Designing a minibinder against a Bacillus ArpU family regulator

An isoleucine closes the target chain, placing a greasy side chain next to backbone atoms that can hydrogen bond. The target is an ArpU family transcriptional regulator from Bacillus, possibly just one domain of it, and the binder is a 64-residue miniprotein with three helices. All structures and outcomes here come from computation, not measurement.

Target sequence: MNQLSFFTYVGEKEIRPFVIEELKKYKVLRVRFQNQQERMEIGADILFPELRKIDAHELKYRQLHRAFEHALDREEQQILEMKYMSATELNDDYIYTVLGMKRGKFYRKRKSGILNFATALEMI

Starting binder: DRLRTAMLALAQVLREGPKRPPLFTNRLEIALNMLRKAINGEEDEADIEDARAQAALASGDDDD

Predicted complex (target, then binder):
Amino acid sequence: MNQLSFFTYVGEKEIRPFVIEELKKYKVLRVRFQNQQERMEIGADILFPELRKIDAHELKYRQLHRAFEHALDREEQQILEMKYMSATELNDDYIYTVLGMKRGKFYRKRKSGILNFATALEMI
Amino acid sequence: DRLRTAMLALAQVLREGPKRPPLFTNRLEIALNMLRKAINGEEDEADIEDARAQAALASGDDDD
């Protein structure tokens, strides 16, 4: 096969920093969205919800949420959540132990999760 | 020096150019980051984590 593709030269390692950045955005935007929902529930007498303009942050959140929830399996979600979206940096050994995975499976699932998330977001 | 200058010029063209489909832009940014790391001799957290992952797979801990 003599066709060259982007992935002939680029592996998951080269893609990972960009996906980590998107996961950190998702972490932050999820909080923003939760706070927005709480304010709307507290202000139940809001008069014009249909006229609310959707801002760029809400659109970005919805894109990230769909990719995270629907492009990843549960194990992939758990790994990416704990490793890149936790409040504190967690050790890899701790993560795979808590999740009940062997080390090799942990890294294979992290890799597939990164690639699936990136694909869903059209990053690759 | 000449390679670094060419890299910076390419990055600037990407930033100033007309809008392109996201896939095209994202792939170019990945490639530029690879080039920057190669020119500067840099190793980032992803490189360190990959070495750890490769060492773990080589140990044969994965029996599932």

The starting binder has no reliably predicted position on the target, so its residues have no contacts to describe. The first step makes Asp44Phe in a binder loop and Glu49Lys in helix 3. The variant ranks worse and is dropped. It cannot be placed reliably either, which leaves the result unexplained.

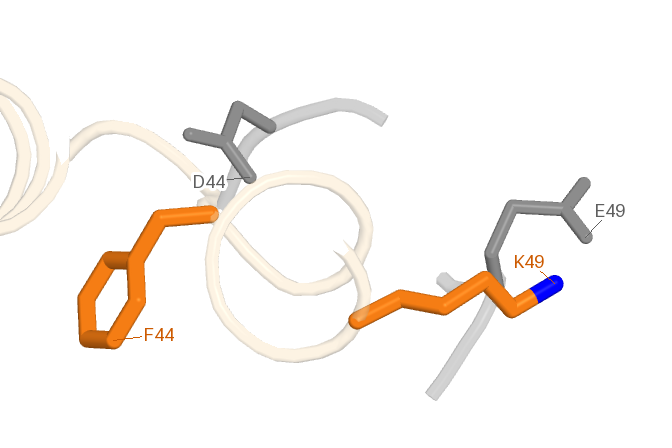
Glu49Lys and Asp44Phe, with old side chains in gray overlaid on new ones in orange; target residues, blue elsewhere, are too distant to appear. Each close-up shows one of several predicted models, with close polar atoms joined by dashes; only those that persist from model to model count as bonds in the text.

Again from the start, Arg27Ala in helix 2 is paired with Ala46Tyr in helix 3. Predicted affinity decreases. The docking remains uncertain, so no contact can be blamed.

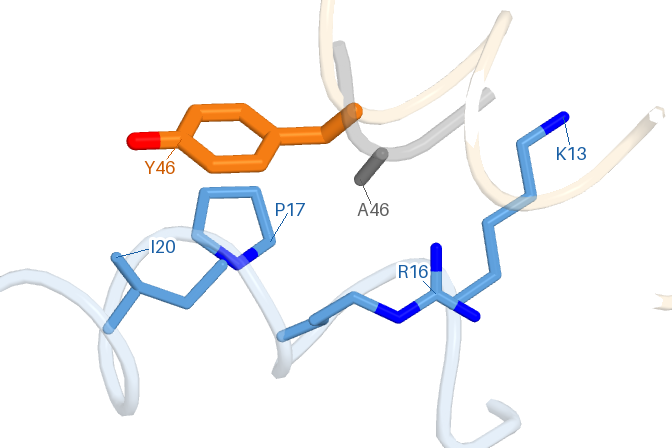
Ala46Tyr with target Lys13, Arg16, Pro17 and Ile20.

Next come Gln12Ser in helix 1 and Arg20Asn in the following loop. This pair is predicted to strengthen binding greatly and is carried forward. The binder now has a defined pose, with Ser12 against target Tyr9 and Asn20 hydrogen bonded to target Glu122. Shorter side chains may let the surfaces meet, though neither substitution can be credited alone.

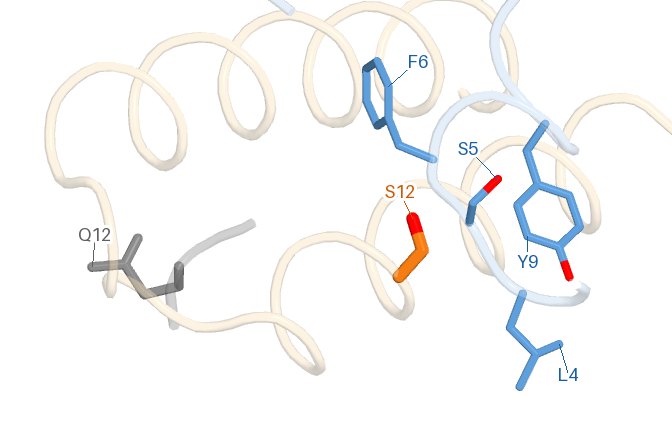
Gln12Ser, overlaid on the new pose, with target Leu4, Ser5, Phe6 and Tyr9.

On that background, Leu23Tyr and Ile30Lys alter helix 2. Leu23 rests on target Glu122 and Ile124, and Ile30 on target Phe6, Glu14 and Phe18. The variant ranks far worse. It loses its defined pose, plausibly because a charged lysine is costly to bury between aromatic rings, although the tyrosine may contribute.

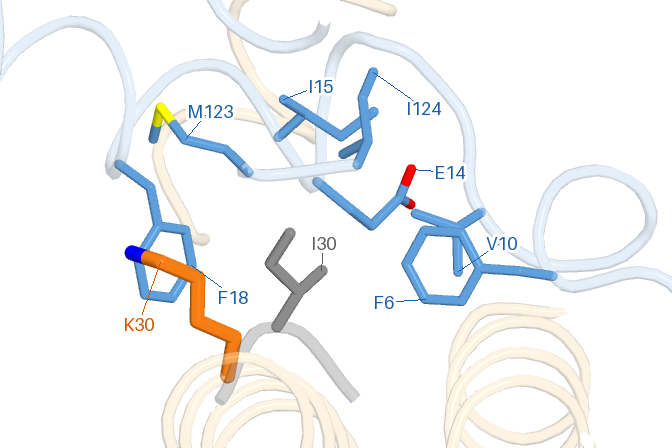
Ile30Lys, overlaid on the earlier pose, with target Phe6, Glu14 and Phe18.

The next step combines Arg27Tyr and Asp47Trp. Arg27 lies along target Phe6, Phe7 and Ile124 and hydrogen bonds to the Ile124 backbone, while Asp47 in helix 3 forms a salt bridge with target Lys13. Predicted affinity decreases sharply. Tyr27 keeps the packing but bonds to target Gln3 instead, Trp47 only grazes Lys13, and binder Asn20 loses its hydrogen bond. Aromatic bulk seems a poor replacement for these polar links.

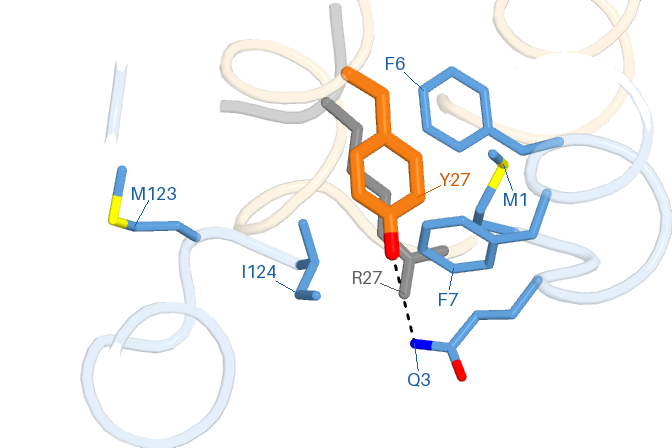
Arg27Tyr with target Gln3, Phe6, Phe7 and Ile124.

Ala9Val enlarges a helix 1 residue that just reaches target Phe6, Tyr9 and Val10, and Asp64Glu lengthens a tail residue paired with target Arg108. Together they are predicted to weaken binding. Val9 packs against those neighbors and Glu64 keeps the salt bridge, but binder Leu23 and Ile30 shed some contact. Extra bulk in helix 1 may nudge helix 2 aside.

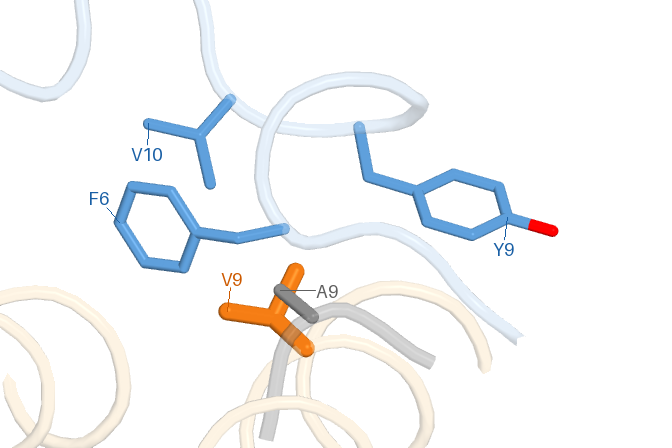
Ala9Val with target Phe6, Tyr9 and Val10.

Glu49Gln and Ala56Arg both lie in helix 3. Glu49 forms salt bridges with target Arg16, Lys83 and Arg110, and Ala56 sits against target Arg103 and Tyr107. The result ranks worse. Neither new residue holds a steady contact, probably because removing an acid and adding a base both work against this positive surface.

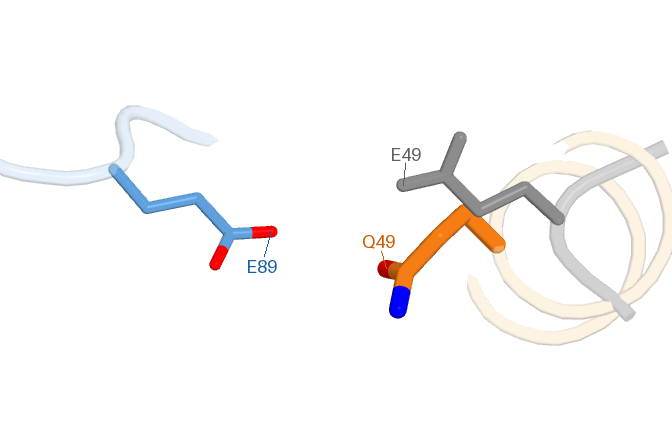
Glu49Gln, overlaid on the new pose, with target Glu89.

Ala9Glu and Leu23Val revisit the alanine near target Val10 and the leucine on target Glu122 and Ile124. They are predicted to destabilize the complex severely. Glu9 touches only Val10 and Val23 only Glu122, while binder Val13, Arg27 and Ile30 all leave target Phe6. A charge beside that hydrophobic patch may disrupt it, and the shorter valine could add to the loss.

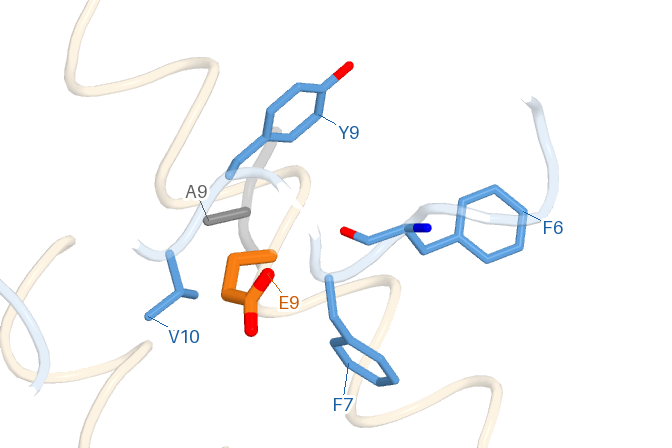
Ala9Glu with target Phe6, Phe7, Tyr9 and Val10.

In helix 3, Asp50Lys comes with Leu57Met. Asp50 sits near the like-charged target Glu12, but also contacts target Lys13 and pairs with target Arg16. Leu57 brushes target Gly104. Predicted affinity decreases. Both replacements lack lasting contacts, and binder Glu49 loses its bridge to target Lys83. The attraction to Arg16 likely outweighs any repulsion from Glu12.

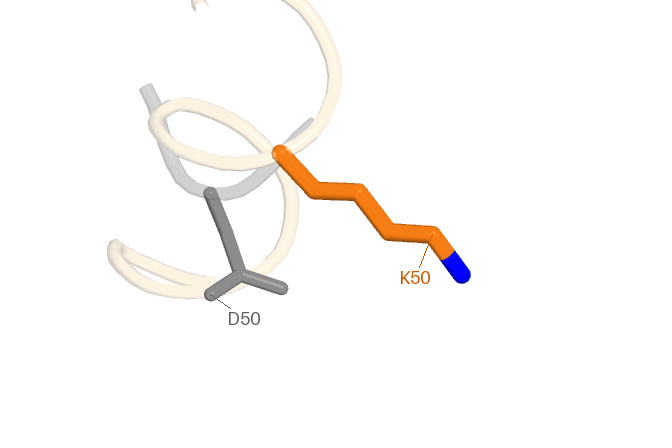
Asp50Lys, overlaid on the new pose, with no target residue near enough to draw.

Ile30Leu and Met34Val reshape the hydrophobic face of helix 2, where Ile30 meets target Phe6, Glu14 and Phe18 and Met34 covers target Val10 and Glu14. This design ranks far worse. Leu30 trades Glu14 for target Ile15, Val34 no longer reaches Val10, and binder Asn20 and Leu23 come off target Glu122. Shape appears to matter here as well as greasiness.

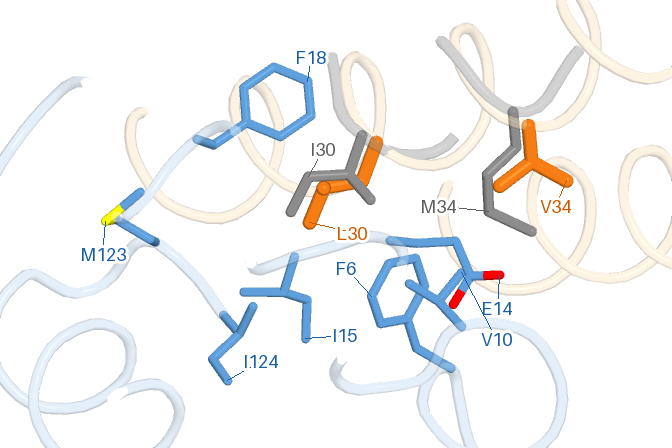
Ile30Leu and Met34Val with target Phe6, Val10, Glu14, Ile15 and Phe18.

Asn20Thr and Leu23Arg replace the residue bonded to target Glu122 and the one resting on target Glu122 and Ile124. Binding is predicted to weaken greatly. No dependable pose remains, even though arginine could in principle pair with the glutamate. Threonine may be unable to reproduce the asparagine's bond, but the substitutions cannot be separated.

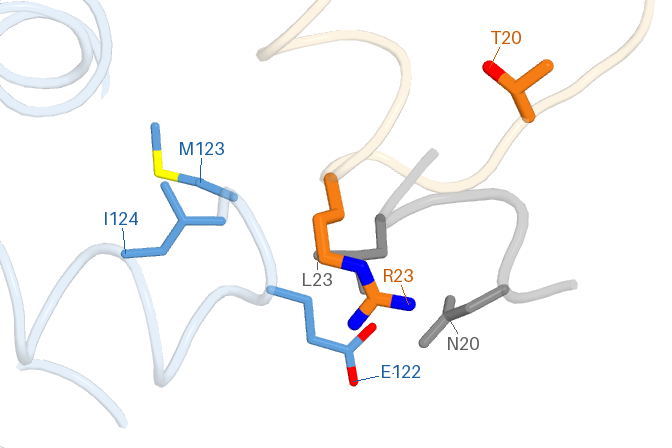
Leu23Arg and Asn20Thr with target Glu122, Met123 and Ile124.

Another step makes Ala46Trp and Asp63Trp. Ala46 touches target Pro17 and bonds through its backbone to target Arg16, while Asp63 in the tail lies against target Lys102 and Lys105. The pair is predicted to destabilize the complex. Trp46 reaches target Pro17 and Ile20, Trp63 hardly meets Lys102, and binder Glu49 loses its bridge to Arg16. The large ring may prop helix 3 away.

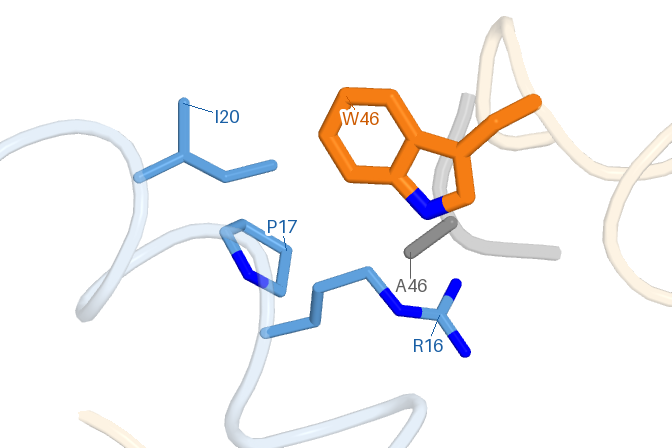
Ala46Trp, overlaid on the new pose, with target Arg16, Pro17 and Ile20.

Thr5Tyr changes a helix 1 residue on target Tyr9, and Asn33Trp a helix 2 residue on target Phe18. There is a large decrease in predicted affinity. Both keep their partners, and Trp33 adds target Glu14 and Pro17, so the contacts do not explain the result.

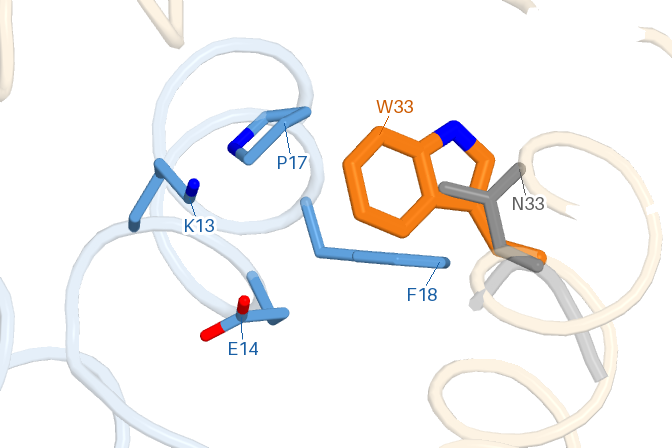
Asn33Trp with target Lys13, Glu14, Pro17 and Phe18.

Ile30Phe puts a ring at the position between target Phe6 and Phe18, and Asp62Gln neutralizes a tail residue that touches target Gly104 and pairs with target Arg108. The variant ranks far worse. Phe30 gains target Ile15 and Ile124, but binder Arg27 stops packing against Ile124, binder Asn20 and Leu23 leave target Glu122, and Gln62 makes only glancing contact. Crowding and the missing salt bridge are both plausible causes.

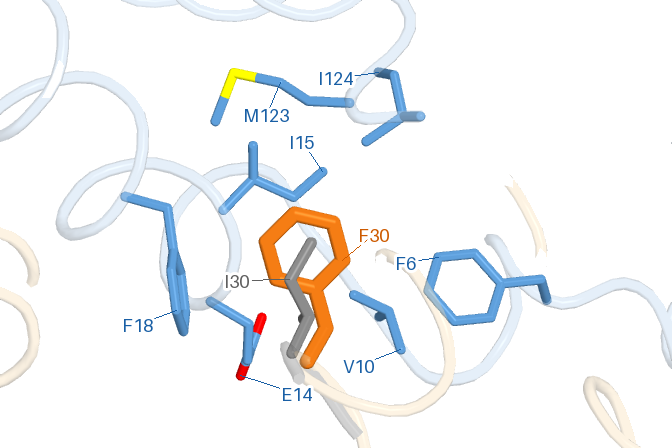
Ile30Phe with target Phe6, Ile15, Phe18 and Ile124.

Arg27Met replaces the arginine bonded to the backbone of target Ile124, and Glu29Tyr a helix 2 residue that skims target Phe18. These substitutions are predicted to weaken binding. Met27 contacts target Gln3, Phe6 and Ile124, and Tyr29 settles on Phe18, but the hydrogen bonds from binder positions 20 and 27 are gone. As with tyrosine at 27, packing apparently cannot stand in for the arginine's polar tip.

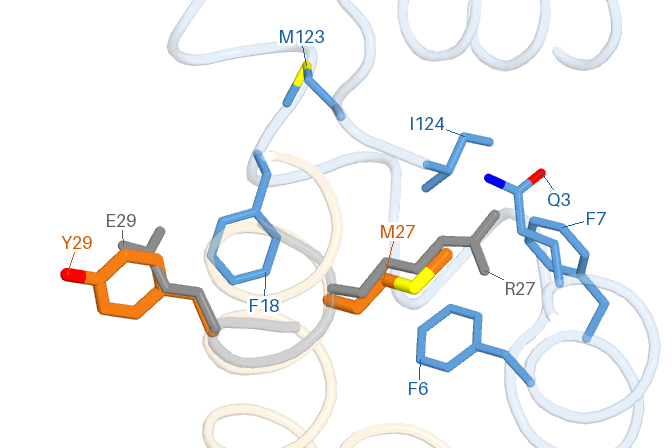
Arg27Met and Glu29Tyr with target Gln3, Phe6, Phe18 and Ile124.

Leu23Lys changes the leucine on target Glu122 and Ile124, and Ala51Arg a helix 3 residue with no regular target partner. Predicted affinity increases, and this becomes the best design so far. Lys23 stays on Ile124, while Arg51 has no steady contact. Helix 3 adjusts, with binder Glu49 gaining a hydrogen bond to target Tyr84 and losing its bridge to target Lys83. Lysine may suit the acidic end of the target chain while its stem preserves packing, but it forms no salt bridge, and Arg51 could be acting indirectly.

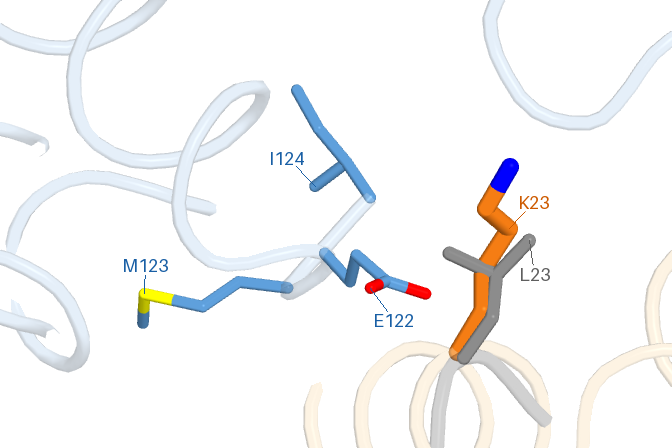
Leu23Lys with target Glu122, Met123 and Ile124.

From that design, Lys23Tyr replaces the lysine on target Ile124, and Asp44Thr a loop residue at the edge of target Pro17. The complex is predicted to be strongly destabilized. Tyr23 moves to target Glu22 and Lys60, Thr44 has no steady partner, and binder Asn20 and Asn26 lose their bonds to target Glu122. The ring may draw this end of helix 2 out of place, consistent with the earlier Tyr23 variant.

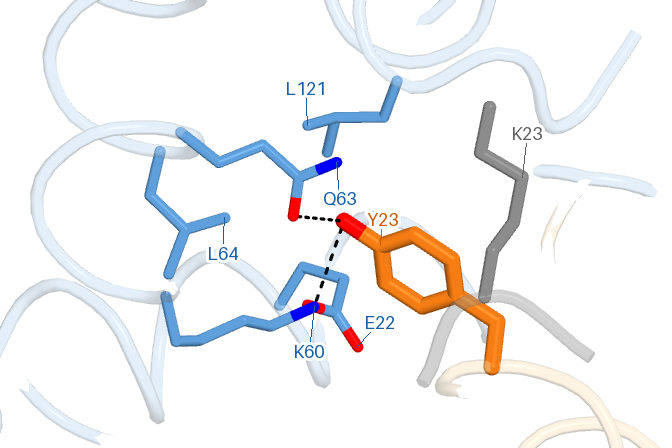
Lys23Tyr, overlaid on the new pose, with target Glu22, Lys60 and Leu121.

Pro22Gln alters a helix 2 residue in faint contact with target Glu122, and Ala55Ser a helix 3 residue without a consistent partner. Predicted affinity is essentially unchanged, and the pair is not kept. Gln22 only brushes target Gln63, Leu121 and Glu122, and Ser55 gains nothing, suggesting that both positions are peripheral.

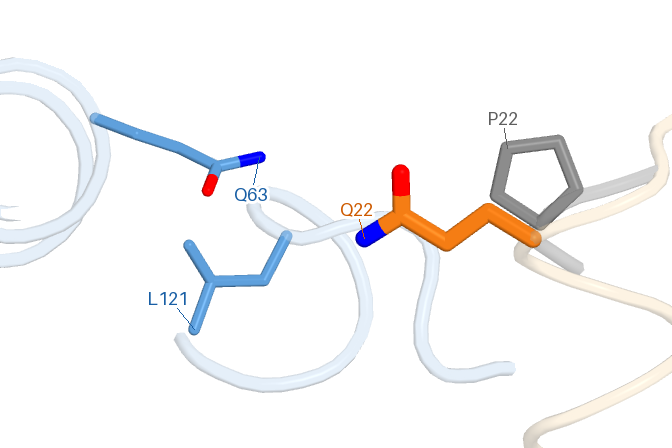
Pro22Gln with target Gln63 and Leu121.

The best design overall carries Gln12Ser, Arg20Asn, Leu23Lys and Ala51Arg. It ranks far better than the start and has a confidently predicted interface.

Final binder: DRLRTAMLALASVLREGPKNPPKFTNRLEIALNMLRKAINGEEDEADIEDRRAQAALASGDDDD

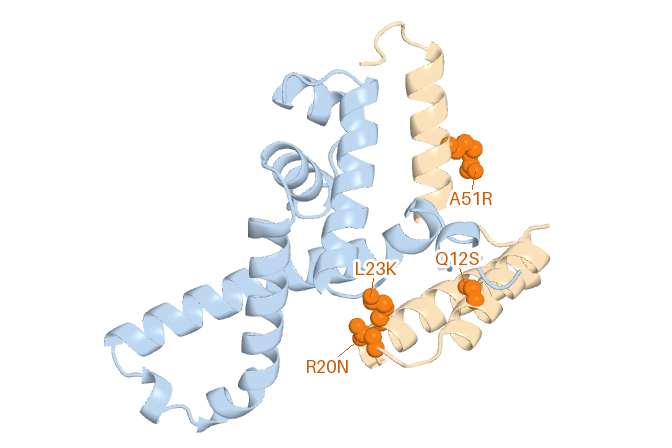
The final complex, with the target in pale blue, the binder in pale orange and the substituted side chains as orange spheres.

The predictions favor a close fit over the target's aromatic patch. Binder Thr5, Leu8 and a small Ser12 meet target Tyr9, while Val13, Ile30, Asn33 and Met34 cover target Phe6, Val10, Glu14 and Phe18. At the end of the target chain, the preference is for polar side chains: binder Asn20 and Asn26 bond to target Glu122, and the long stems of Lys23 and Arg27 lie on target Ile124, with the arginine also bonding to its backbone. Helix 3 does best with acids at 47, 49 and 50, facing target Lys13, Arg16 and Arg110. Further along, binder Ala53, Ala56, Leu57 and Asp62 cover target Lys102, Arg103 and Tyr107.

Because substitutions came in pairs, the warnings about single positions are inferences. The predictions argue against removing the helix 3 acids, enlarging binder Ala9 or Ala46, replacing Arg27 or Ile30, and putting tyrosine at 23. They generally favor preserving the existing hydrogen bonds and salt bridges over adding large aromatic side chains for extra contact.